# Fitting a minibinder to the helical surface of FliS

The binder covered a helical surface of FliS, a flagellar secretion chaperone from Chlamydiia. Aliphatic and aromatic side chains lay along this surface, among charged and polar neighbours.

Target sequence: MTEKNPFSKTYKKQQIESASPGELVILLYDGAIDYLTKAQNALQEDGIDRIEKFHNNLISCQNIITELTASLDMEKGGEIAKNLFRLYDFMYRKLVSANLEKNNEDLSSIKNMLVQLRDAWMKVVGKEMGKTDSQSAQSTIANLDLQG

The binder was a 93-residue miniprotein that faced FliS mainly with its third and fourth helices.

Starting sequence: MSEETRRLMEKILALLDDFDDDDDDEEKFEELIELLEELREKSEDDEDEEEREAFELIDEVSDAMSSNPNMPPSSQRILKAQLAAIIYFMLLD

Folding the sequences together gives this model.
């Protein structure tokens, strides 16, 4: 029993329910990165369910990217939201292809893309986000154009 | 992708890493835009469909930056992160 995670689902639920909007976005990135790592590991194992585990972890990552996409405010987010939408769509399509082909070739690269975005988001959230607006944090950041 | 294009992308990444704080460095921004335009021209010869899509994403971010040179530092940080993400994707492939 190498899956050590009776706390994982409960802990994730509690974090999401109590997270500020900025913290929620960071949790989504961390979750996507974690699912990609699990998918990479699953494909390298010799278990009978390795393909099913690979598939399920990639689907979970795709669902998170869909959530990130749905959180974009295209009216208030301007060019940043538009560009993020296209980047999320690019990642989503790459994950679909990886799942169809059952290969790892793009997963490290997609994971690095998520890390780059996550790190930038952490710096923005650490400075001024997460307390005042219950709307999507990604859209809130895009709205800062007028204040800057 | 050509060796020249790869070196240009590495130069862009180095410049992105050198952007630090709240950017009153207009010359670095202009240098970044010039390098991105050079990358656009060199990528026109690339017939690899996957690389072409990545270059189009870079071009869209570059256009957003060029159209909004006075955007707040937080917005610039997100756009630069998008550039870095796409370029790392291409260099790791």
């Amino acid at each position: 029993m190498t899956e050590k995670n009776p706390f994982s689902k409960t802990y994730k639920k509690q974090q999401i329910e109590s997270a500020s909007p900025g913290e929620l976005v960071i949790l989504l990135y961390d979750g996507a990165i974690d699912y990609l790592t699990k998918a990479q590991n699953a494909l390298q194992e010799d278990g009978i369910d390795r393909i099913e585990k690979f598939h399920n972890n990639l689907i979970s990552c795709q669902n998170i990217i869909t959530e990130l996409t749905a959180s974009l405010d295209m009216e208030k987010g301007g060019e940043i939201a538009k560009n993020l939408f296209r980047l999320y769509d690019f990642m989503y399509r790459k994950l679909v292809s990886a799942n169809l082909e059952k290969n790892n070739e793009d997963l490290s690269s997609i994971k690095n893309m998520l890390v780059q975005l996550r790190d930038a988001w952490m710096k923005v959230v650490g400075k001024e986000m997460g307390k005042t607006d219950s709307q999507s944090a990604q859209s809130t950041i895009a709205n800062l154009d007028l204040q800057g | 992708m050509s060796e020249e294009t790869r070196r240009l992308m590495e130069k862009i990444l180095a410049l992105l890493d050198d952007f630090d704080d709240d950017d009153d460095d207009e010359e670095k921004f202009e240098e970044l835009i010039e390098l991105l335009e050079e990358l656009r021209e060199k990528s026109e010869d690339d017939e690899d469909e996957e690389e072409r899509e990545a270059f189009e994403l870079i071009d869209e971010v570059s256009d957003a930056m060029s159209s909004n040179p006075n955007m707040p530092p937080s917005s610039q940080r997100i756009l630069k992160a998008q550039l870095a993400a796409i370029i790392y994707f291409m260099l790791l492939d």

All structures, and every verdict on whether binding grew stronger, weakened or held steady, were computed rather than measured. In each round, a script mutated the parent, meaning the best binder so far, and the variant was compared with it.

## Round 1: Ala81→Pro

Ala81, in the binder's fourth helix, rested against target Leu117. Replacing it with proline brought a large predicted loss, and the variant could not be placed reliably on FliS. Proline lacks the backbone NH needed for helical hydrogen bonding, so it probably distorted this contact helix. The parent was kept.

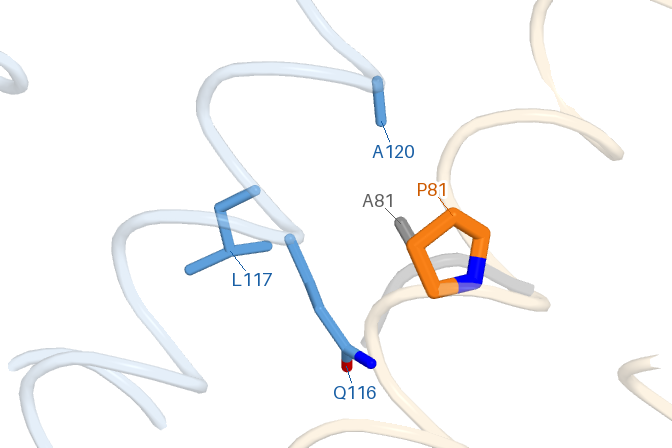
Ala81→Pro near target Gln116, Leu117 and Ala120, with the old side chain in gray, the new one in orange and target residues in blue. The close-ups each come from a single predicted structure, whose polar contacts are dashed; the discussion ignores those that don't recur across predictions.

## Round 2: Glu50→Ser/Ile86→Asp

Glu50, in the binder's third helix, formed a salt bridge with target Lys94, while Ile86, in the fourth, touched target Leu87. The double mutant came out far behind in the prediction and was dropped. No dependable complex emerged. Putting a carboxylate against leucine was a likely cost, although removing the salt bridge may also have mattered.

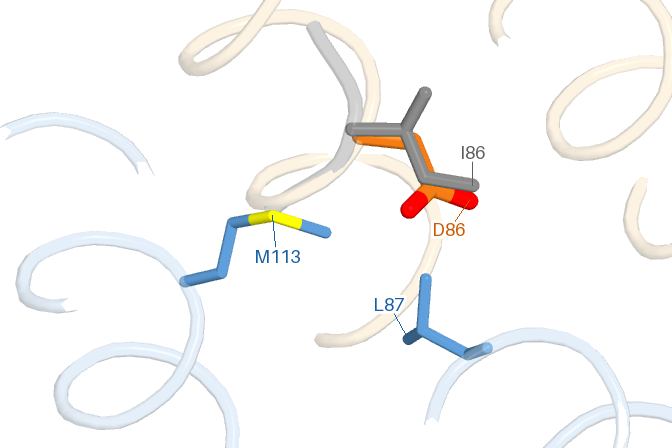
Ile86→Asp, overlaid on the parent's pose, beside target Leu87 and Met113.

## Round 3: Val61→Pro

Val61, in the binder's third helix, leaned on target Asn83. Proline here was predicted to be harmful, so the parent stayed. The new residue scarcely reached Asn83, though binder Leu92 picked up a contact with target Ser109. Helix strain and looser packing were both plausible causes.

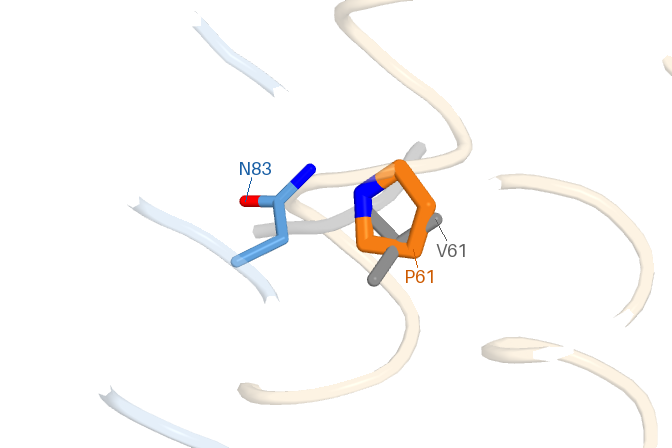
Val61→Pro next to target Asn83.

## Round 4: Ser75→Ala

Ser75, early in the binder's fourth helix, lay against target Ile80. With alanine in its place, predicted affinity increased, and the variant became the parent. Ala75 kept the same contact, and neighbouring binder Ser74 gained a hydrogen bond to target Thr140. Alanine favors helices more than serine does, and its methyl group probably suited the nonpolar isoleucine better.

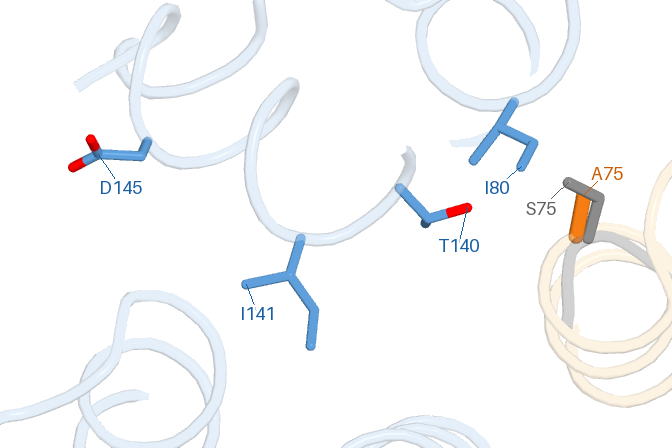
Ser75→Ala with target Ile80, Thr140, Ile141 and Asp145.

## Round 5: Glu53→Lys/Phe89→Leu

Glu53, in the binder's third helix, touched target Phe90 and paired with target Arg93. Phe89, late in the fourth, nestled among target Phe90, Lys94, Asp106, Ser109, Ile110 and Met113. Predicted affinity fell sharply, and neither mutation was kept.

The model offered no trustworthy binding arrangement. Lysine may have repelled Arg93, and leucine may have underfilled the ring's space, but the two effects could not be separated.

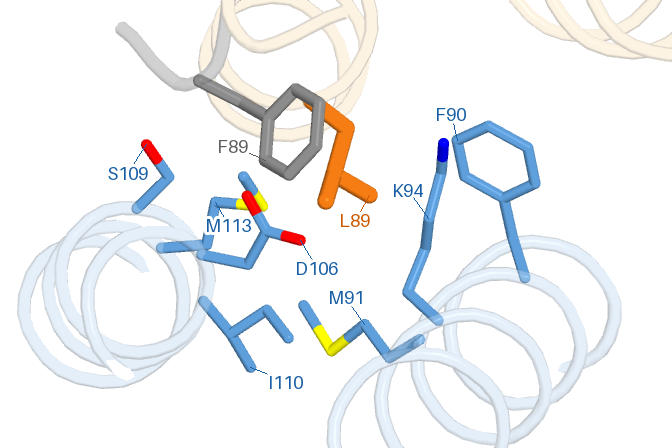
Phe89→Leu among target residues including Phe90, Ile110 and Met113.

## Round 6: Glu53→Asp/Gln82→Arg

Binder Glu53, the partner of target Phe90 and Arg93, was shortened. Arginine replaced Gln82, which reached from the binder's fourth helix to target Asn83, Leu84 and Leu87. The result was a large predicted loss, and the parent stood. With no reliable complex to inspect, one could only infer that arginine was too bulky and charged for a site bordered by leucines, or that aspartate reached Arg93 poorly.

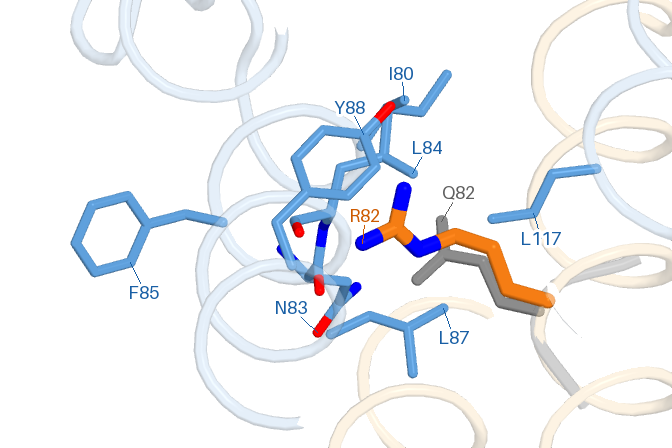
Gln82→Arg, superimposed on the parent's pose, near target Asn83, Leu84 and Leu87.

## Round 7: Leu57→Glu/Ser74→Trp

Leu57, in the binder's third helix, lay across target Arg86 and Phe90. Ser74, in the fourth, touched target Val124 and hydrogen-bonded to target Thr140 and the backbone of target Ser136. The pair was predicted to be very harmful and was discarded. Its position on FliS was uncertain. Glutamate may have spoiled nonpolar packing, while tryptophan removed a hydroxyl and may have crowded its surroundings.

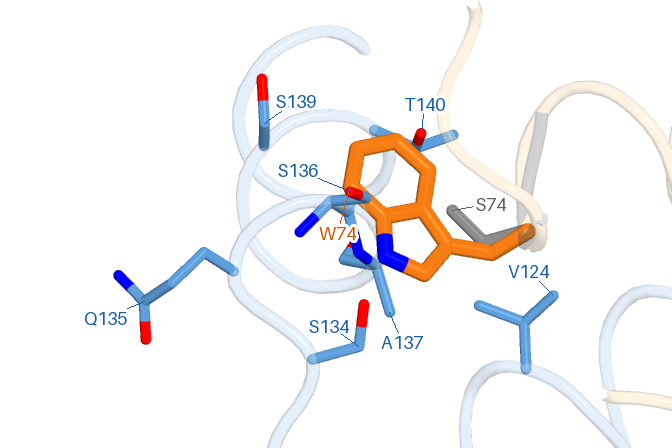
Ser74→Trp, laid onto the parent's pose, near target Val124, Ser136 and Thr140.

## Round 8: Asn68→Gln/Ile78→Val

Asn68, in a binder loop, only grazed target Glu79. Ile78, in the fourth helix, fitted among target Ile80, Ala120, Trp121 and Val124. This variant came out behind in the prediction and was not retained.

Gln68 remained peripheral, while Val78 held on to only target Ile80 and Trp121. Binder Gln82 gained hydrogen bonds to target Asn83 and the Ile80 backbone, but binder Ser74 lost its bond to target Thr140. Valine, one carbon smaller, probably filled the hydrophobic site less well.

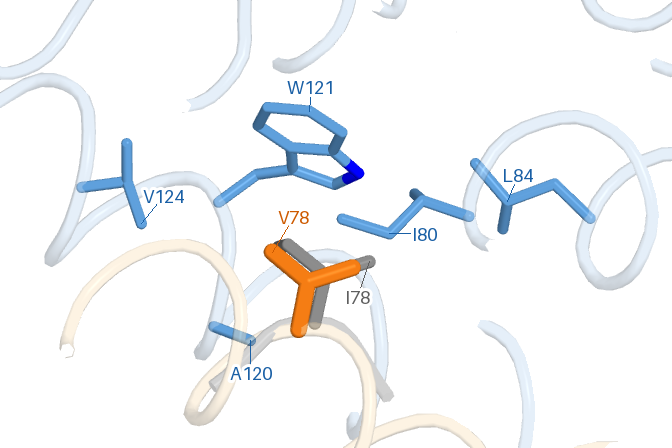
Ile78→Val with target Ile80, Leu84, Ala120, Trp121 and Val124.

## Round 9: Asp20→Asn/Ala85→Glu

Asp20, in the binder's first helix, had no consistent target contact, whereas Ala85, in the fourth, sat against target Met113 and Gln116. A large predicted loss left the parent unchanged. The variant had no well-defined placement. The likelier cause was a long, charged glutamate in space that had held a methyl group, though that mutation was not tested alone.

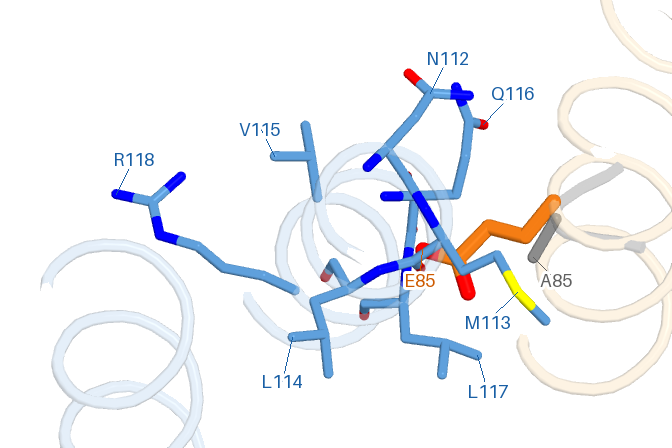
Ala85→Glu, overlaid on the parent's pose, near target Met113, Gln116 and Leu117.

## Round 10: Glu60→Tyr/Ala85→Val

Glu60, in the binder's third helix, made a salt bridge with target Arg86, and binder Ala85 adjoined target Met113 and Gln116. Predicted affinity decreased greatly, and the variant was set aside. No convincing complex was found. Together with round 9, this suggested little spare room at binder position 85, although tyrosine also removed a charge pair.

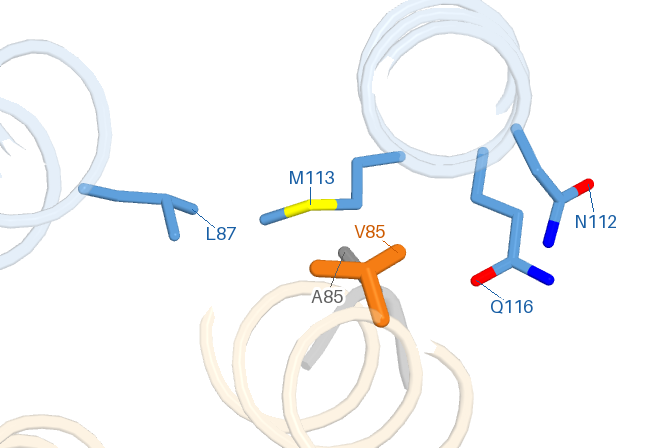
Ala85→Val beside target Leu87, Asn112, Met113 and Gln116.

## Round 11: Ile78→Val

Binder Ile78, still surrounded by target Ile80, Ala120, Trp121 and Val124, was now mutated alone. The variant fell far behind in the prediction, so isoleucine stayed.

Valine kept only the Trp121 contact, and binder Ser74 and Ala75 lost their respective links to target Thr140 and Ile80. The smaller side chain apparently loosened this whole end of the interface. Why the loss was milder alongside the peripheral Asn68→Gln in round 8 remained unclear.

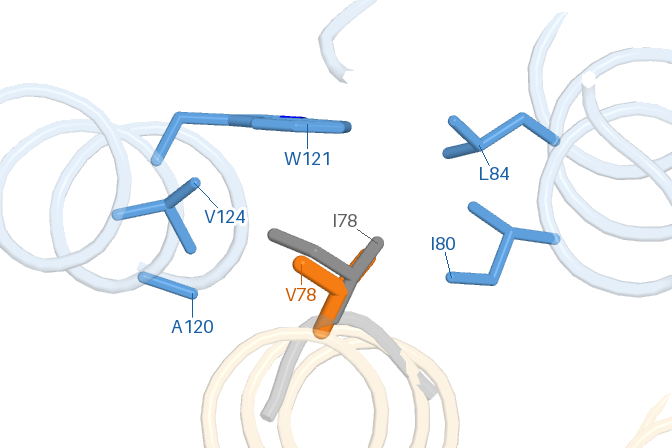
Ile78→Val amid target Ile80, Leu84, Ala120, Trp121 and Val124.

## Round 12: Arg77→Glu/Ile86→Asn

Arg77, in the binder's fourth helix, touched target Ala120 and Lys123, with its positive charge near those of Lys123 and Lys127. Binder Ile86 met target Leu87. The combination produced a large predicted loss and was rejected.

Glu77 did form a salt bridge with target Lys123, but Asn86 merely brushed target Leu87 and Met113. Lost hydrophobic packing probably outweighed the better charge match.

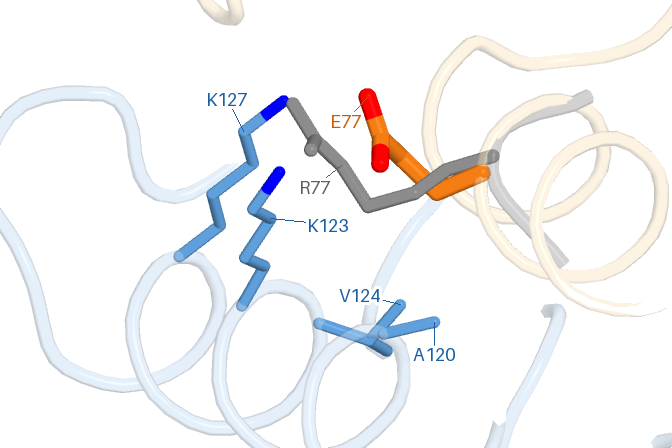
Arg77→Glu with target Ala120, Lys123, Val124 and Lys127.

## Round 13: Leu13→Ile/Tyr88→Asn

Leu13, in the binder's first helix, made no lasting contact with FliS, while Tyr88, in the fourth, rested on target Gln116. The variant came out ahead in the prediction, and both mutations were carried forward. Ile13 stayed out of the interface, and Asn88 only skimmed Gln116. These contacts did not explain the gain, and neither mutation could be credited alone.

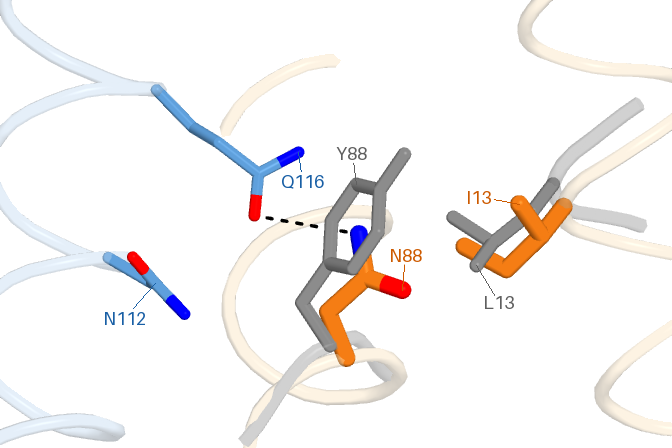
Leu13→Ile/Tyr88→Asn, shown with target Asn112 and Gln116.

## Round 14: Glu53→Asn/Phe89→Gln

Binder Glu53 paired with target Arg93, and binder Phe89 occupied the patch around target Phe90, Ile110 and Met113. Exchanging both for amides was predicted to be strongly harmful, and the parent remained.

Asn53 found no stable partner, and Gln89 retained only target Phe90 and Met113. Both the missing salt bridge and the reduced packing may have contributed, since, as in round 5, the positions changed together.

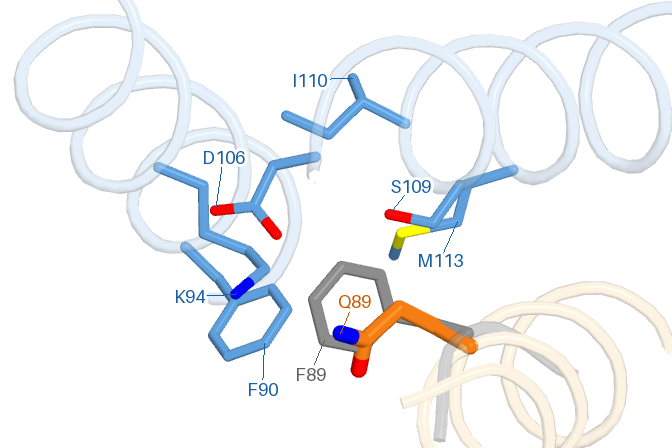
Phe89→Gln near target Phe90, Ser109, Ile110 and Met113.

## Round 15: Ala54→Leu/Pro72→Ser

Neither Ala54, in the binder's third helix, nor Pro72, in the following loop, consistently touched FliS. Mutating them gave a predicted gain and a new parent.

Leu54 now reached target Phe90, as did binder Glu50, while Ser72 made no steady contact. Binder Asp21 lost a salt bridge to target Lys123. Better coverage of the aromatic ring was a plausible benefit, although a contribution from the loop could not be excluded.

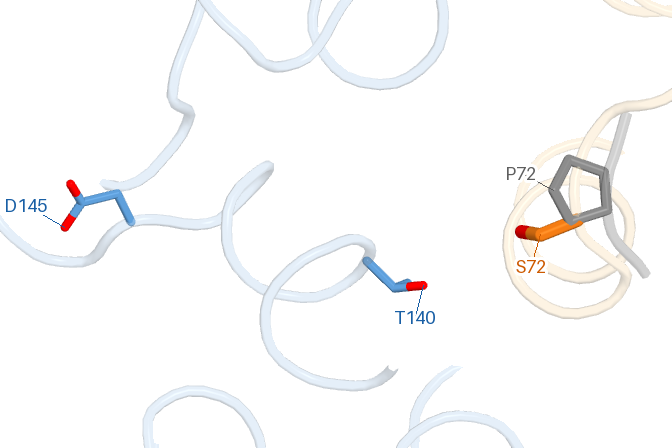
Pro72→Ser, shown with target Thr140 and Asp145.

## Round 16: Glu60→Arg/Ala84→Gly

Binder Glu60 lay along target Arg86 in a salt bridge, and Ala84, in the fourth helix, hardly reached target Gln116. Predicted affinity was essentially unchanged, so the parent was kept.

Arg60 still touched Arg86 despite their like charges, and Gly84 remained marginal. The salt bridge therefore seemed dispensable, which made Ala85→Val the stronger suspect in round 10.

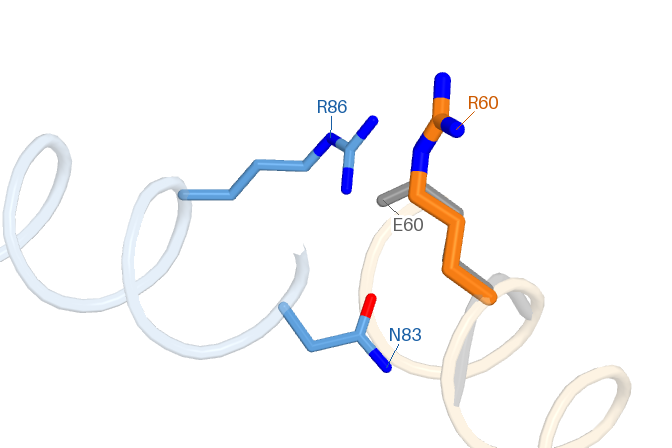
Glu60→Arg beside target Asn83 and Arg86.

## Round 17: Asn68→Phe/Asp93→Thr

Binder Asn68 lightly touched target Glu79, and the binder's terminal Asp93 sat near the similarly charged target Asp106. The mutations were predicted to be harmless but offered no advantage, and were not adopted.

Phe68 settled against Glu79, Thr93 removed the like-charge pairing, and binder Asp21 regained its bridge to target Lys123. These peripheral interactions perhaps counted for little because water could compete for them or screen them.

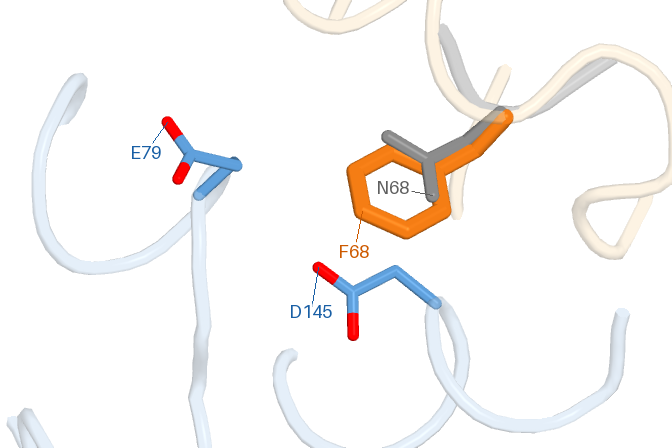
Asn68→Phe with target Glu79 and Asp145.

## Round 18: Ala84→His/Ile86→Asp

Binder Ala84 made glancing contact with target Gln116, while binder Ile86 pressed on target Leu87. Predicted affinity decreased, and the parent stayed.

His84 lay against Gln116 and hydrogen-bonded to it, but Asp86 scarcely met target Leu87 and Met113. As in rounds 2 and 12, a polar replacement for Ile86 probably sacrificed useful packing. Histidine may have softened the loss, though the parent also differed from those rounds.

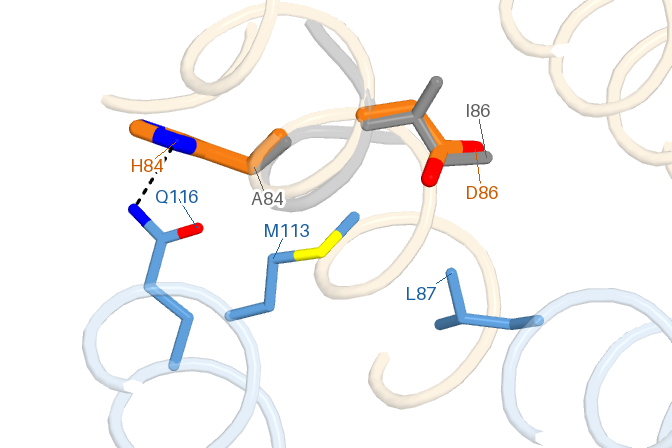
Ala84→His/Ile86→Asp with target Leu87, Met113 and Gln116.

## What FliS wants from a binder

The best design came from round 15. It carried Leu13→Ile/Ala54→Leu/Pro72→Ser/Ser75→Ala/Tyr88→Asn and finished far ahead of the start in the prediction, with a confidently modelled interface in which binder Asn88 hydrogen-bonded to target Gln116.

Final sequence: MSEETRRLMEKIIALLDDFDDDDDDEEKFEELIELLEELREKSEDDEDEEERELFELIDEVSDAMSSNPNMSPSAQRILKAQLAAIINFMLLD

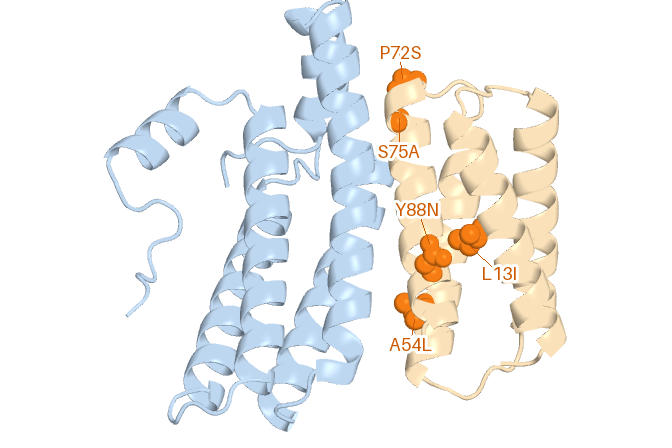
The whole final complex, with FliS in pale blue, the binder in pale orange and side chains that differ from the start as orange spheres.

The predictions favored a closely fitted, largely nonpolar face on the binder's fourth helix. Single mutations supported isoleucine over valine at position 78, against target Ala120, Trp121 and Val124, and alanine over serine at 75. Paired mutations suggested a small alanine at 85 beside target Met113, a hydrophobic isoleucine at 86 against target Leu87, and a neutral glutamine at 82. They also pointed to an aromatic ring at 89 and, on the third helix, a leucine at 54, both meeting target Phe90.

Charge pairing was a less dependable guide. Binder Glu53 may have helped through target Arg93 but was never changed alone, and position 60 tolerated charge reversal in the pair tested. The predictions argued against prolines within the contact helices, larger side chains at binder positions 82 and 85, and polar replacements at 86 and 89, even when a new salt bridge or hydrogen bond formed elsewhere.